Designing a minibinder against an anti-sigma factor antagonist

The target is an anti-sigma factor antagonist from Pseudomonadota.

Target sequence: MRVAKEVRDDRTVLSIQEDRIDAHNSGELKDVVLKTLEGGAQNVVIDLARVQFIDSSGLGALLSGYKNASLRSSGFALAGLQPRVRSMFELTRLHRVFDIYPSLQLALSA

Starting binder sequence: SPSSAAEEARRARIIRRLREAKRKASPKNAPYYDVLIRIAEVNPKGAEELFEEAKNGKSGFPEKLRKALQ

Folding the sequences together gives this model.
């Protein structure tokens, strides 16, 4: 999985460079997030601006990241959901689970 | 604590119900239950509400979710 990592102040940004998060790559996403948290990141931001599609495996990886961050009292946020992905989050009420920002820039301003 | 054990039992019951519904679902609708099961792992009440909405024929709910998963 192609991921760009950037540390900005107390935030670690993981920018997903894939069009899709599905069963083929969701395990890698889960591992990258877990390793980032194990490395001591206090706030993780997942930048999804390039991601066009997420299936149930991809959602499972994001929920695992949320859970692991919560266990460490670390922040966990999503940024830049494309409209179809955002609609799925709203239909499934995942927008009540995650801290979600319209853009990476807004997530970093919070 | 008894409260924690009750919450785990509720989660298990809801997930069991969703798996049973998935087993009976058409291939077209099965992926929607996979999403509900993932939600139930962190928010059992929310997953149950969505499941009940689908059972009660709420306007277009399973279809809207199915389209979002495509």
């Amino acid at each position: 999985m192609r991921v760009a990592k950037e540390v900005r102040d107390d935030r670690t940004v993981l920018s997903i460079q894939e069009d899709r998060i599905d069963a083929h790559n969701s395990g890698e996403l889960k591992d990258v997030v877990l390793k980032t948290l194990e490395g001591g990141a206090q706030n993780v931001v997942i930048d999804l601006a390039r991601v066009q599609f997420i299936d149930s495996s991809g959602l499972g990886a994001l929920l695992s990241g949320y859970k692991n961050a919560s266990l460490r009292s670390s922040g966990f946020a999503l940024a830049g959901l494309q409209p179809r992905v955002r609609s799925m989050f709203e239909l499934t009420r995942l927008h009540r689970v995650f801290d979600i920002y319209p853009s990476l820039q807004l997530a970093l301003s919070a | 604590s008894p409260s924690s054990a009750a919450e785990e039992a509720r989660r298990a019951r809801i997930i069991r119900r969703l798996r049973e519904a998935k087993r009976k679902a058409s291939p077209k609708n099965a992926p929607y239950y996979d999403v509900l099961i993932r939600i139930a792992e962190v928010n059992p009440k929310g997953a149950e509400e969505l499941f009940e909405e689908a059972k009660n024929g709420k306007s277009g709910f399973p279809e809207k979710l199915r389209k979002a998963l495509q």

All structures and outcomes described here are computed, and none comes from an experiment.

Trial 1 changes the binder's valine 35 to proline in helix 2 and glutamate 53 to histidine in helix 3. The starting design, our baseline, has no reliable placement on the target, so neither old residue has assignable contacts. The pair is computed to be unfavorable. The variant cannot be placed either, though proline may well disturb the helix.

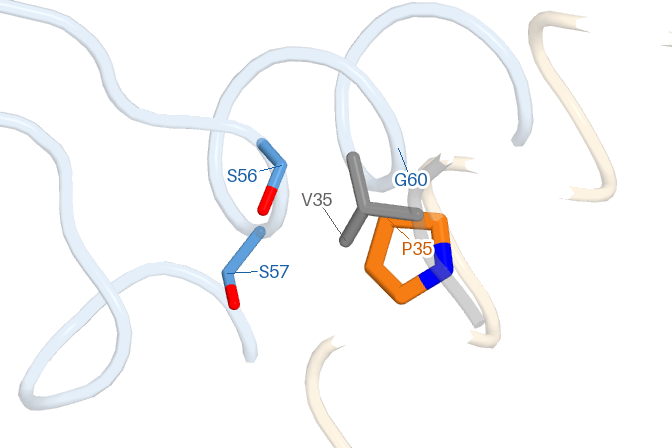
Valine 35 to proline near target Ser56, Ser57 and Gly60, with the old binder overlaid on the new pose, the old side chain gray, the new orange and target residues blue. These views use one predicted model apiece and draw its polar contacts as dashes; some don't hold up in repeat predictions, and the text doesn't count them.

Trial 2 combines arginine 38 to lysine in helix 2 with glutamate 49 to isoleucine, leucine 50 to isoleucine and glutamate 53 to phenylalanine in helix 3, all without known partners. Predicted binding is weaker. Docking stays uncertain, so no contact explains the result.

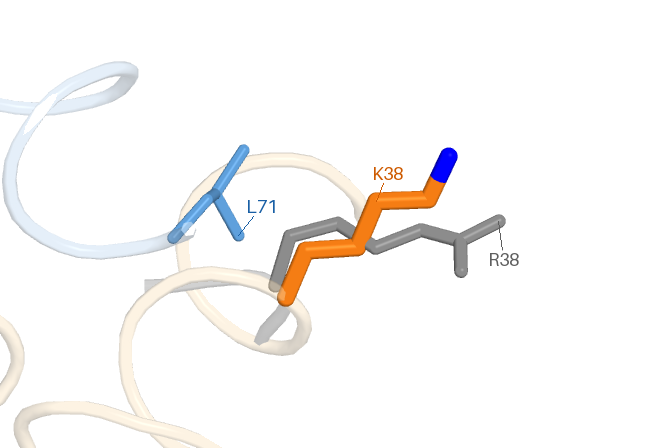
Arginine 38 to lysine near target Leu71, with the old binder overlaid on the new pose.

Trial 3 takes leucine 50 to phenylalanine alone, again without established contacts. This is a predicted loss, and the aromatic ring brings no defined binding mode.

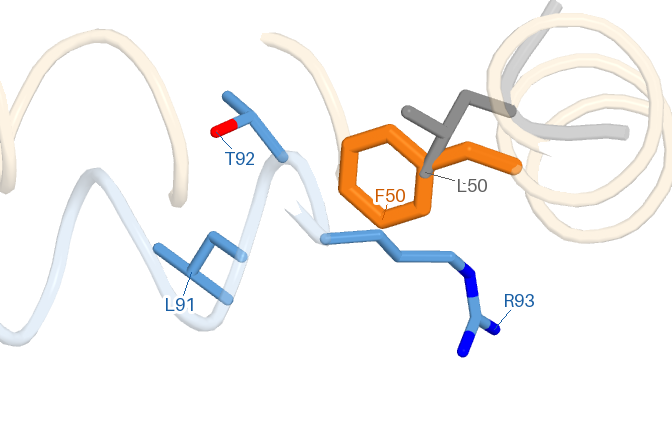
Leucine 50 to phenylalanine near target Leu91, Thr92 and Arg93.

Trial 4 pairs arginine 38 to tryptophan with leucine 65 to asparagine in helix 4, neither having an assigned partner. Together they are expected to reduce affinity. The placement remains unresolved, and their effects cannot be separated.

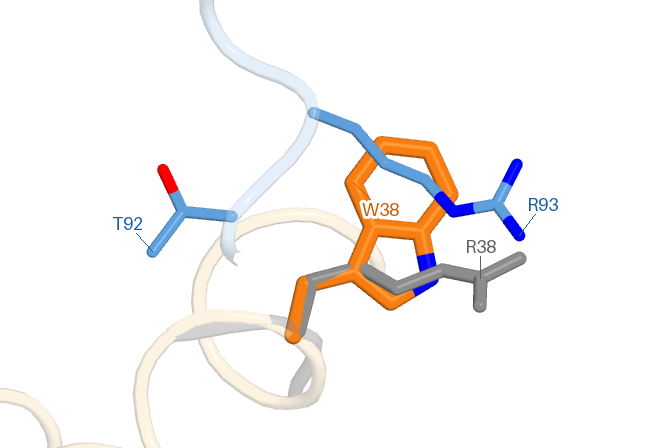
Arginine 38 to tryptophan near target Thr92 and Arg93, with the old binder overlaid on the new pose.

Trial 5 changes isoleucine 39 to tyrosine in helix 2, where the contacts are likewise unknown. The substitution is predicted to destabilize the complex, with no trustworthy structure to say why.

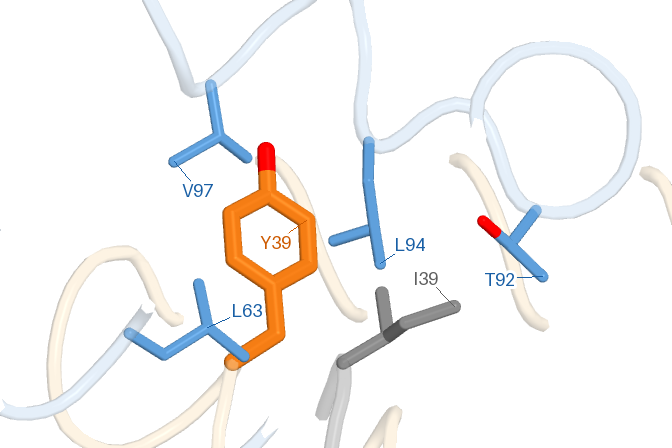
Isoleucine 39 to tyrosine near target Leu63, Thr92, Leu94 and Val97.

Trial 6 makes glutamate 53 to arginine and, in helix 4, alanine 68 to leucine, neither with known contacts. The pair is a predicted gain and becomes the baseline. The binder now has a definite pose, with Leu68 against target Ser87 and Met88 and its backbone hydrogen-bonded to target Arg84. Arg53 lies near the like charge of target Arg93. The added nonpolar packing plausibly anchors the helix, although this trial cannot divide the credit.

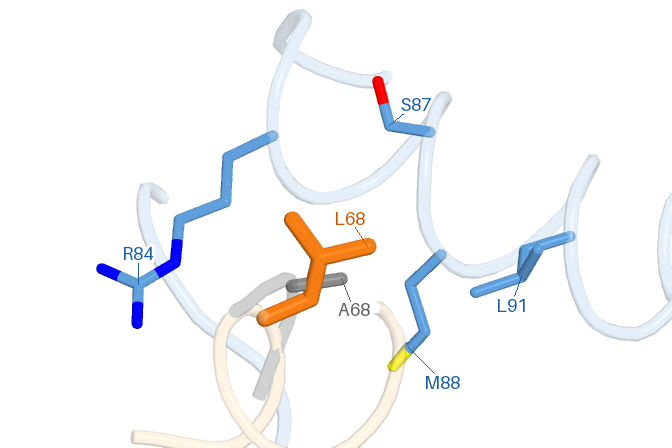
Alanine 68 to leucine beside target Arg84, Ser87, Met88 and Leu91.

Trial 7 changes leucine 65 to valine and leucine 69 to phenylalanine in helix 4. Leu65 rests on target Met88 and Thr92, and Leu69 on target Asp55. Predicted binding is much weaker, and the pose becomes uncertain again. Valine may fall short of its partners, the ring may fit poorly, or both.

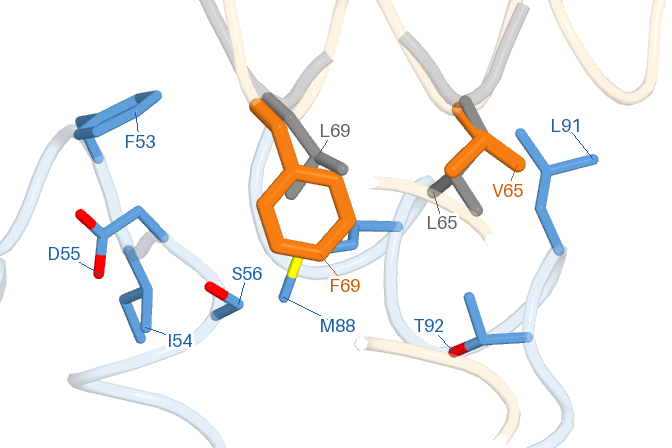
Leucine 69 to phenylalanine and leucine 65 to valine, with target Phe53 through Ser56, Met88, Leu91 and Thr92.

Trial 8 changes glycine 46 to leucine in helix 3, where the glycine has no persistent target contact. This is expected to enhance affinity greatly, and it is carried forward. Leu46 lies against target Arg93, while binder Arg53 gains a hydrogen bond to the backbone of target Leu91 and binder Leu68 now reaches that same leucine. The new side chain probably fills empty space and seats the binder better, and it may also stiffen the helix.

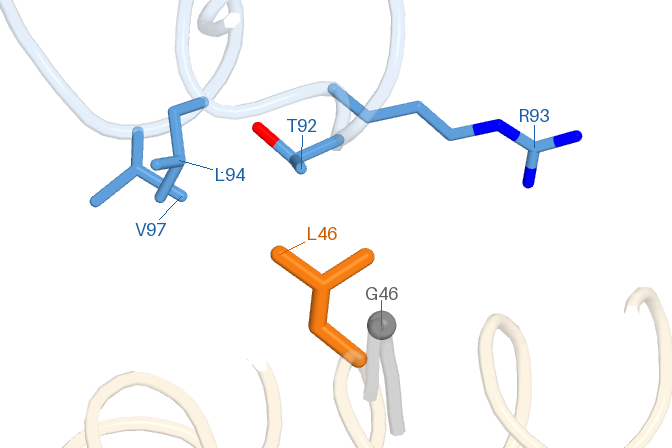
Glycine 46 to leucine beside target Thr92, Arg93, Leu94 and Val97.

Trial 9 takes glutamine 70 to methionine at the binder's C-terminus, where the glutamine makes a backbone hydrogen bond to target Arg84. The change is computed to be unfavorable. That bond survives, but binder Lys64 leaves target Leu91 as binder Val35 picks up target Leu59. A small shift in seating may be responsible, since the local contacts offer no explanation.

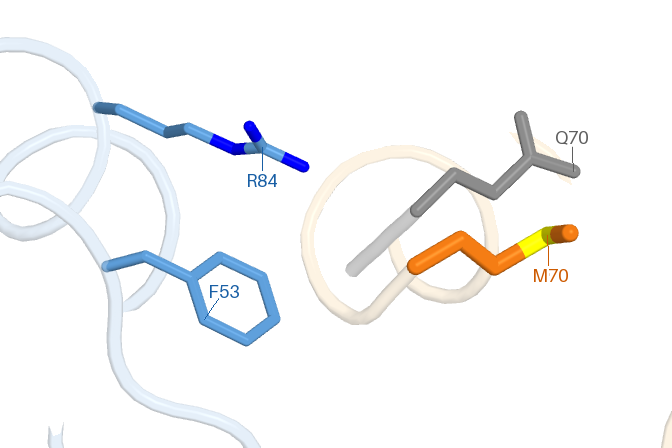
Glutamine 70 to methionine near target Phe53 and Arg84.

Trial 10 changes leucine 68 to phenylalanine. The leucine touches target Ser87, Met88 and Leu91, with its backbone bonded to Arg84. The result is a large predicted loss. Phe68 keeps the bond and Met88, but trades Ser87 and Leu91 for packing against Arg84 and Val85. The ring seems unable to lie where leucine does.

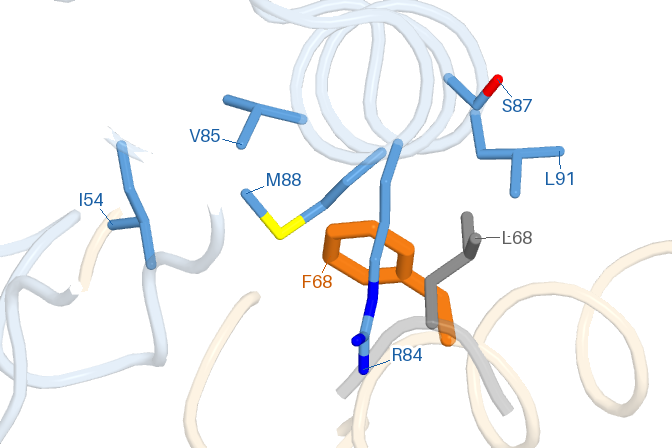
Leucine 68 to phenylalanine among target Ile54, Arg84, Val85, Ser87, Met88 and Leu91.

Trial 11 tries leucine 68 to serine, starting from those same leucine contacts. Predicted binding is far weaker. Ser68 holds the backbone bond but packs only against target Met88, and binder Arg53 loses its bond to target Leu91. A small polar side chain probably leaves too much of the patch uncovered.

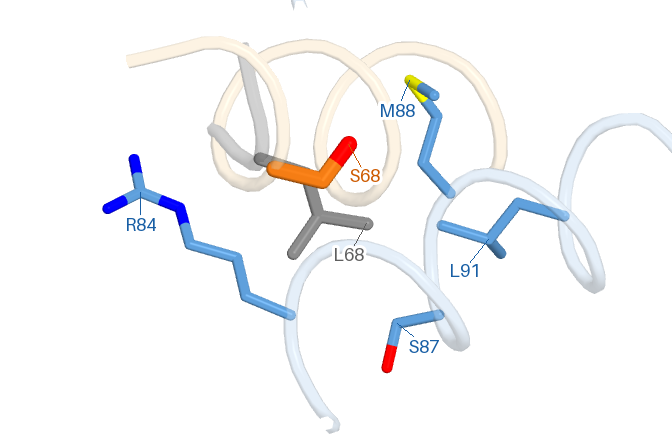
Leucine 68 to serine beside target Arg84, Ser87, Met88 and Leu91.

Trial 12 makes leucine 68 to proline, again where the baseline meets target Arg84, Ser87, Met88 and Leu91. This is predicted to destabilize the complex severely. No reliable pose remains, perhaps because proline both shortens the side chain's reach and distorts the end of helix 4.

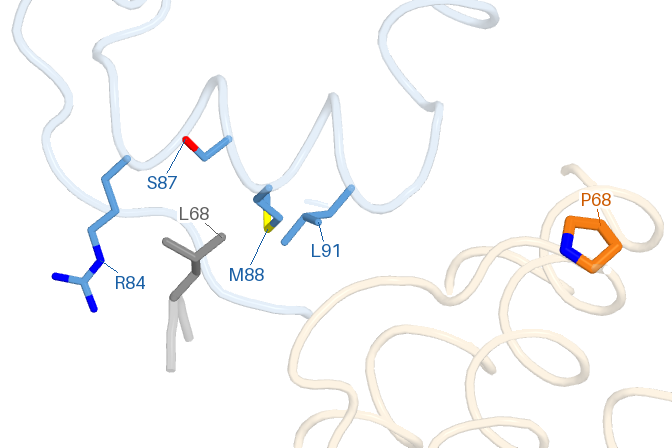
Leucine 68 to proline near target Arg84, Ser87, Met88 and Leu91, with the variant overlaid on the earlier pose.

Trial 13 changes arginine 38 to lysine on its own. The arginine lies over target Ser56 and Gly60 and hydrogen-bonds to the Ser56 backbone. The substitution is expected to reduce affinity sharply. Lys38 retains only Gly60, while binder Val35 gains target Leu59. Keeping the charge is not enough, and the lost hold on Ser56 may matter with these neighboring residues.

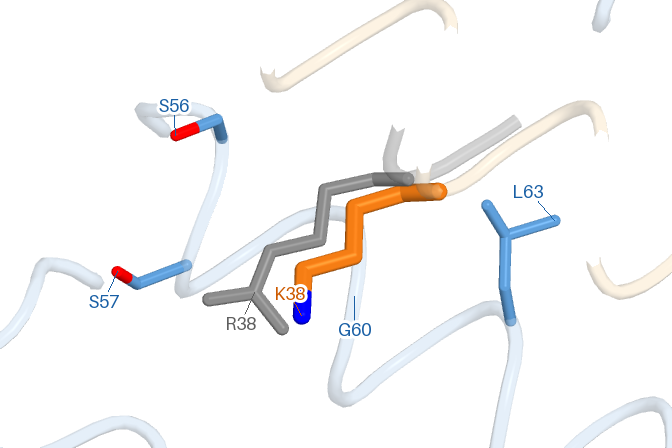
Arginine 38 to lysine beside target Ser56, Ser57, Gly60 and Leu63.

Trial 14 takes lysine 64 to methionine in helix 4, where the lysine leans on target Leu91. It is computed to be strongly unfavorable, and the binder can no longer be placed reliably. Methionine could in principle pack on a leucine, so that contact does not explain the result.

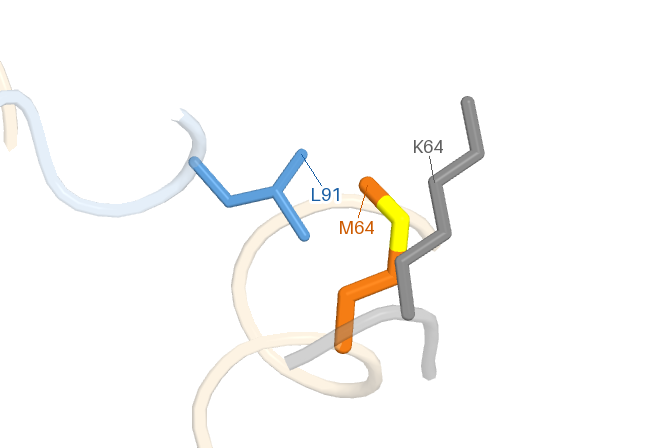
Lysine 64 to methionine beside target Leu91.

Trial 15 changes leucine 68 to glycine, at the position that meets target Arg84, Ser87, Met88 and Leu91. A large predicted loss follows, along with an undefined pose. Glycine offers no side chain to pack and may loosen the helix. Taken together, the variants here suggest a site fitted to leucine's size and shape.

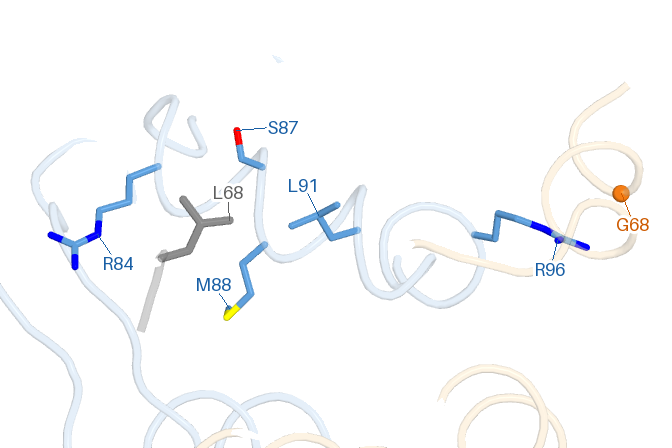
Leucine 68 to glycine near target Arg84, Ser87, Met88, Leu91 and Arg96, with the variant overlaid on the earlier pose.

Trial 16 makes leucine 50 to asparagine, where the leucine packs against target Thr92. Predicted binding is stronger, and this becomes the baseline. Asn50 keeps the packing and adds a hydrogen bond to the Thr92 backbone. Its amide likely satisfies a polar group that leucine, like the isoleucine and phenylalanine tried earlier, cannot.

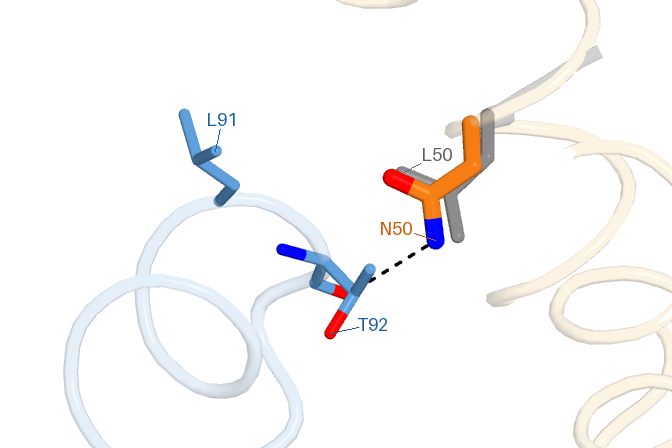
Leucine 50 to asparagine beside target Leu91 and Thr92.

Trial 17 combines isoleucine 14 to valine in helix 1, valine 35 to alanine and arginine 38 to glutamate in helix 2, and asparagine 43 to histidine in the following loop. Ile14 has no lasting target contact, Val35 touches target Ser56, Arg38 has its Ser56 bond and its packing on Ser56 and Gly60, and Asn43 grazes target Val97. The set is predicted to stabilize the complex, and all four substitutions are kept.

Val14 stays clear of the target, Ala35 only brushes Ser56 and Leu59, Glu38 rests on Gly60, and His43 packs against Val97. Binder Ile39 gains target Leu59 and Leu63, while binder Arg11 approaches the like charge of target Lys67. Closer seating of helix 2 may outweigh the lost Ser56 bond, which is dispensable in this combination, but no single substitution can be credited.

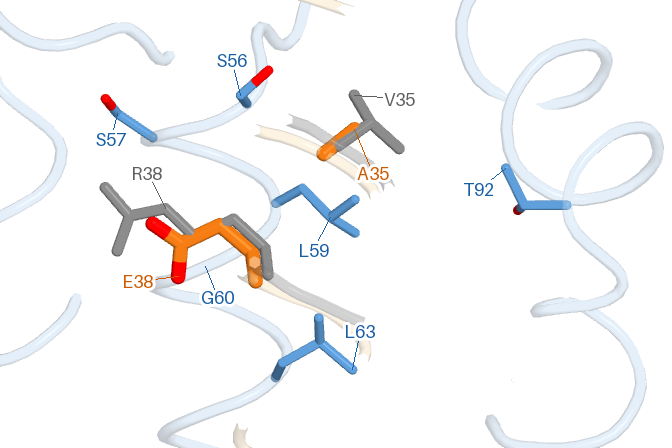
Arginine 38 to glutamate and valine 35 to alanine, with target Ser56, Ser57, Leu59, Gly60, Leu63 and Thr92.

Trial 18 changes alanine 35 to phenylalanine and, in helix 4, phenylalanine 61 to tyrosine. Ala35 skims target Ser56 and Leu59, and Phe61 lies on target Leu91. The pair is expected to reduce affinity greatly. Phe35 packs against target Ser56, Leu59, Thr92 and Leu94, and Tyr61 keeps Leu91, but binder Ile39 loses Leu59 and Leu63 and binder Arg11 leaves target Lys67. The ring at 35 may prop helix 2 away from the target, though the tyrosine could also contribute.

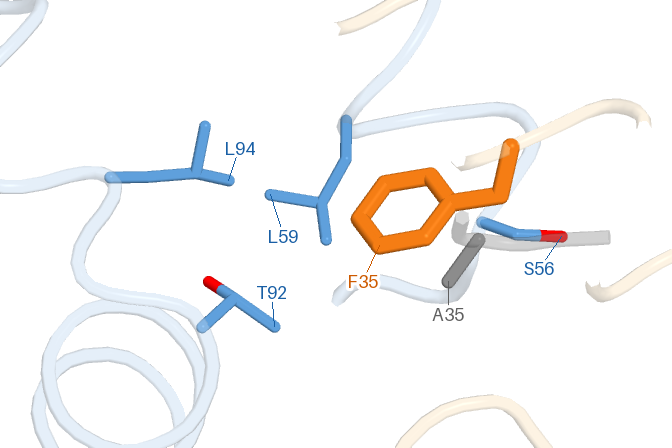
Alanine 35 to phenylalanine among target Ser56, Leu59, Thr92 and Leu94.

The best design is the one from trial 17, which carries Val14, Ala35, Glu38, His43, Leu46, Asn50, Arg53 and Leu68. Its modelled interface is well defined, and its predicted binding is far stronger than at the start.

Final binder sequence: SPSSAAEEARRARVIRRLREAKRKASPKNAPYYDALIEIAEVHPKLAEENFERAKNGKSGFPEKLRKLLQ

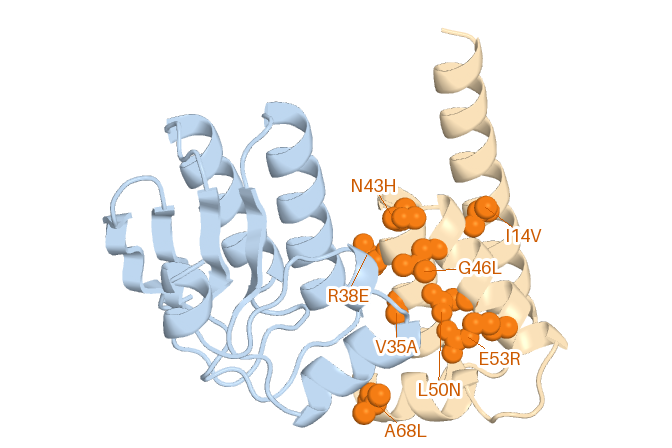
The final complex, with the target pale blue, the binder pale orange and the side chains that differ from the start as orange spheres.

The predictions favor a binder that covers this largely nonpolar surface with well-fitted side chains. Binder Leu68 sits on target Ser87 and Met88, Leu46 on Arg93 and Leu94, and Ile39 on Leu59, Leu63, Thr92 and Leu94. Supporting them, binder Phe61 and Leu65 cover target Leu91, Val42 meets Leu63, Tyr66 and Lys67, His43 meets Val97, and Leu69 meets Asp55. Polar side chains are favored where they can reach the target's backbone, as Asn50 does at Thr92 and Arg53 at Leu91, while the backbone of the binder's C-terminal end engages target Arg84.

The predictions disfavor aromatic, small or helix-breaking replacements for Leu68, methionine at 64 or 70, and lysine in place of Arg38. Judging from combined substitutions only, they also favor keeping position 35 small and leaving the leucines at 65 and 69 in place.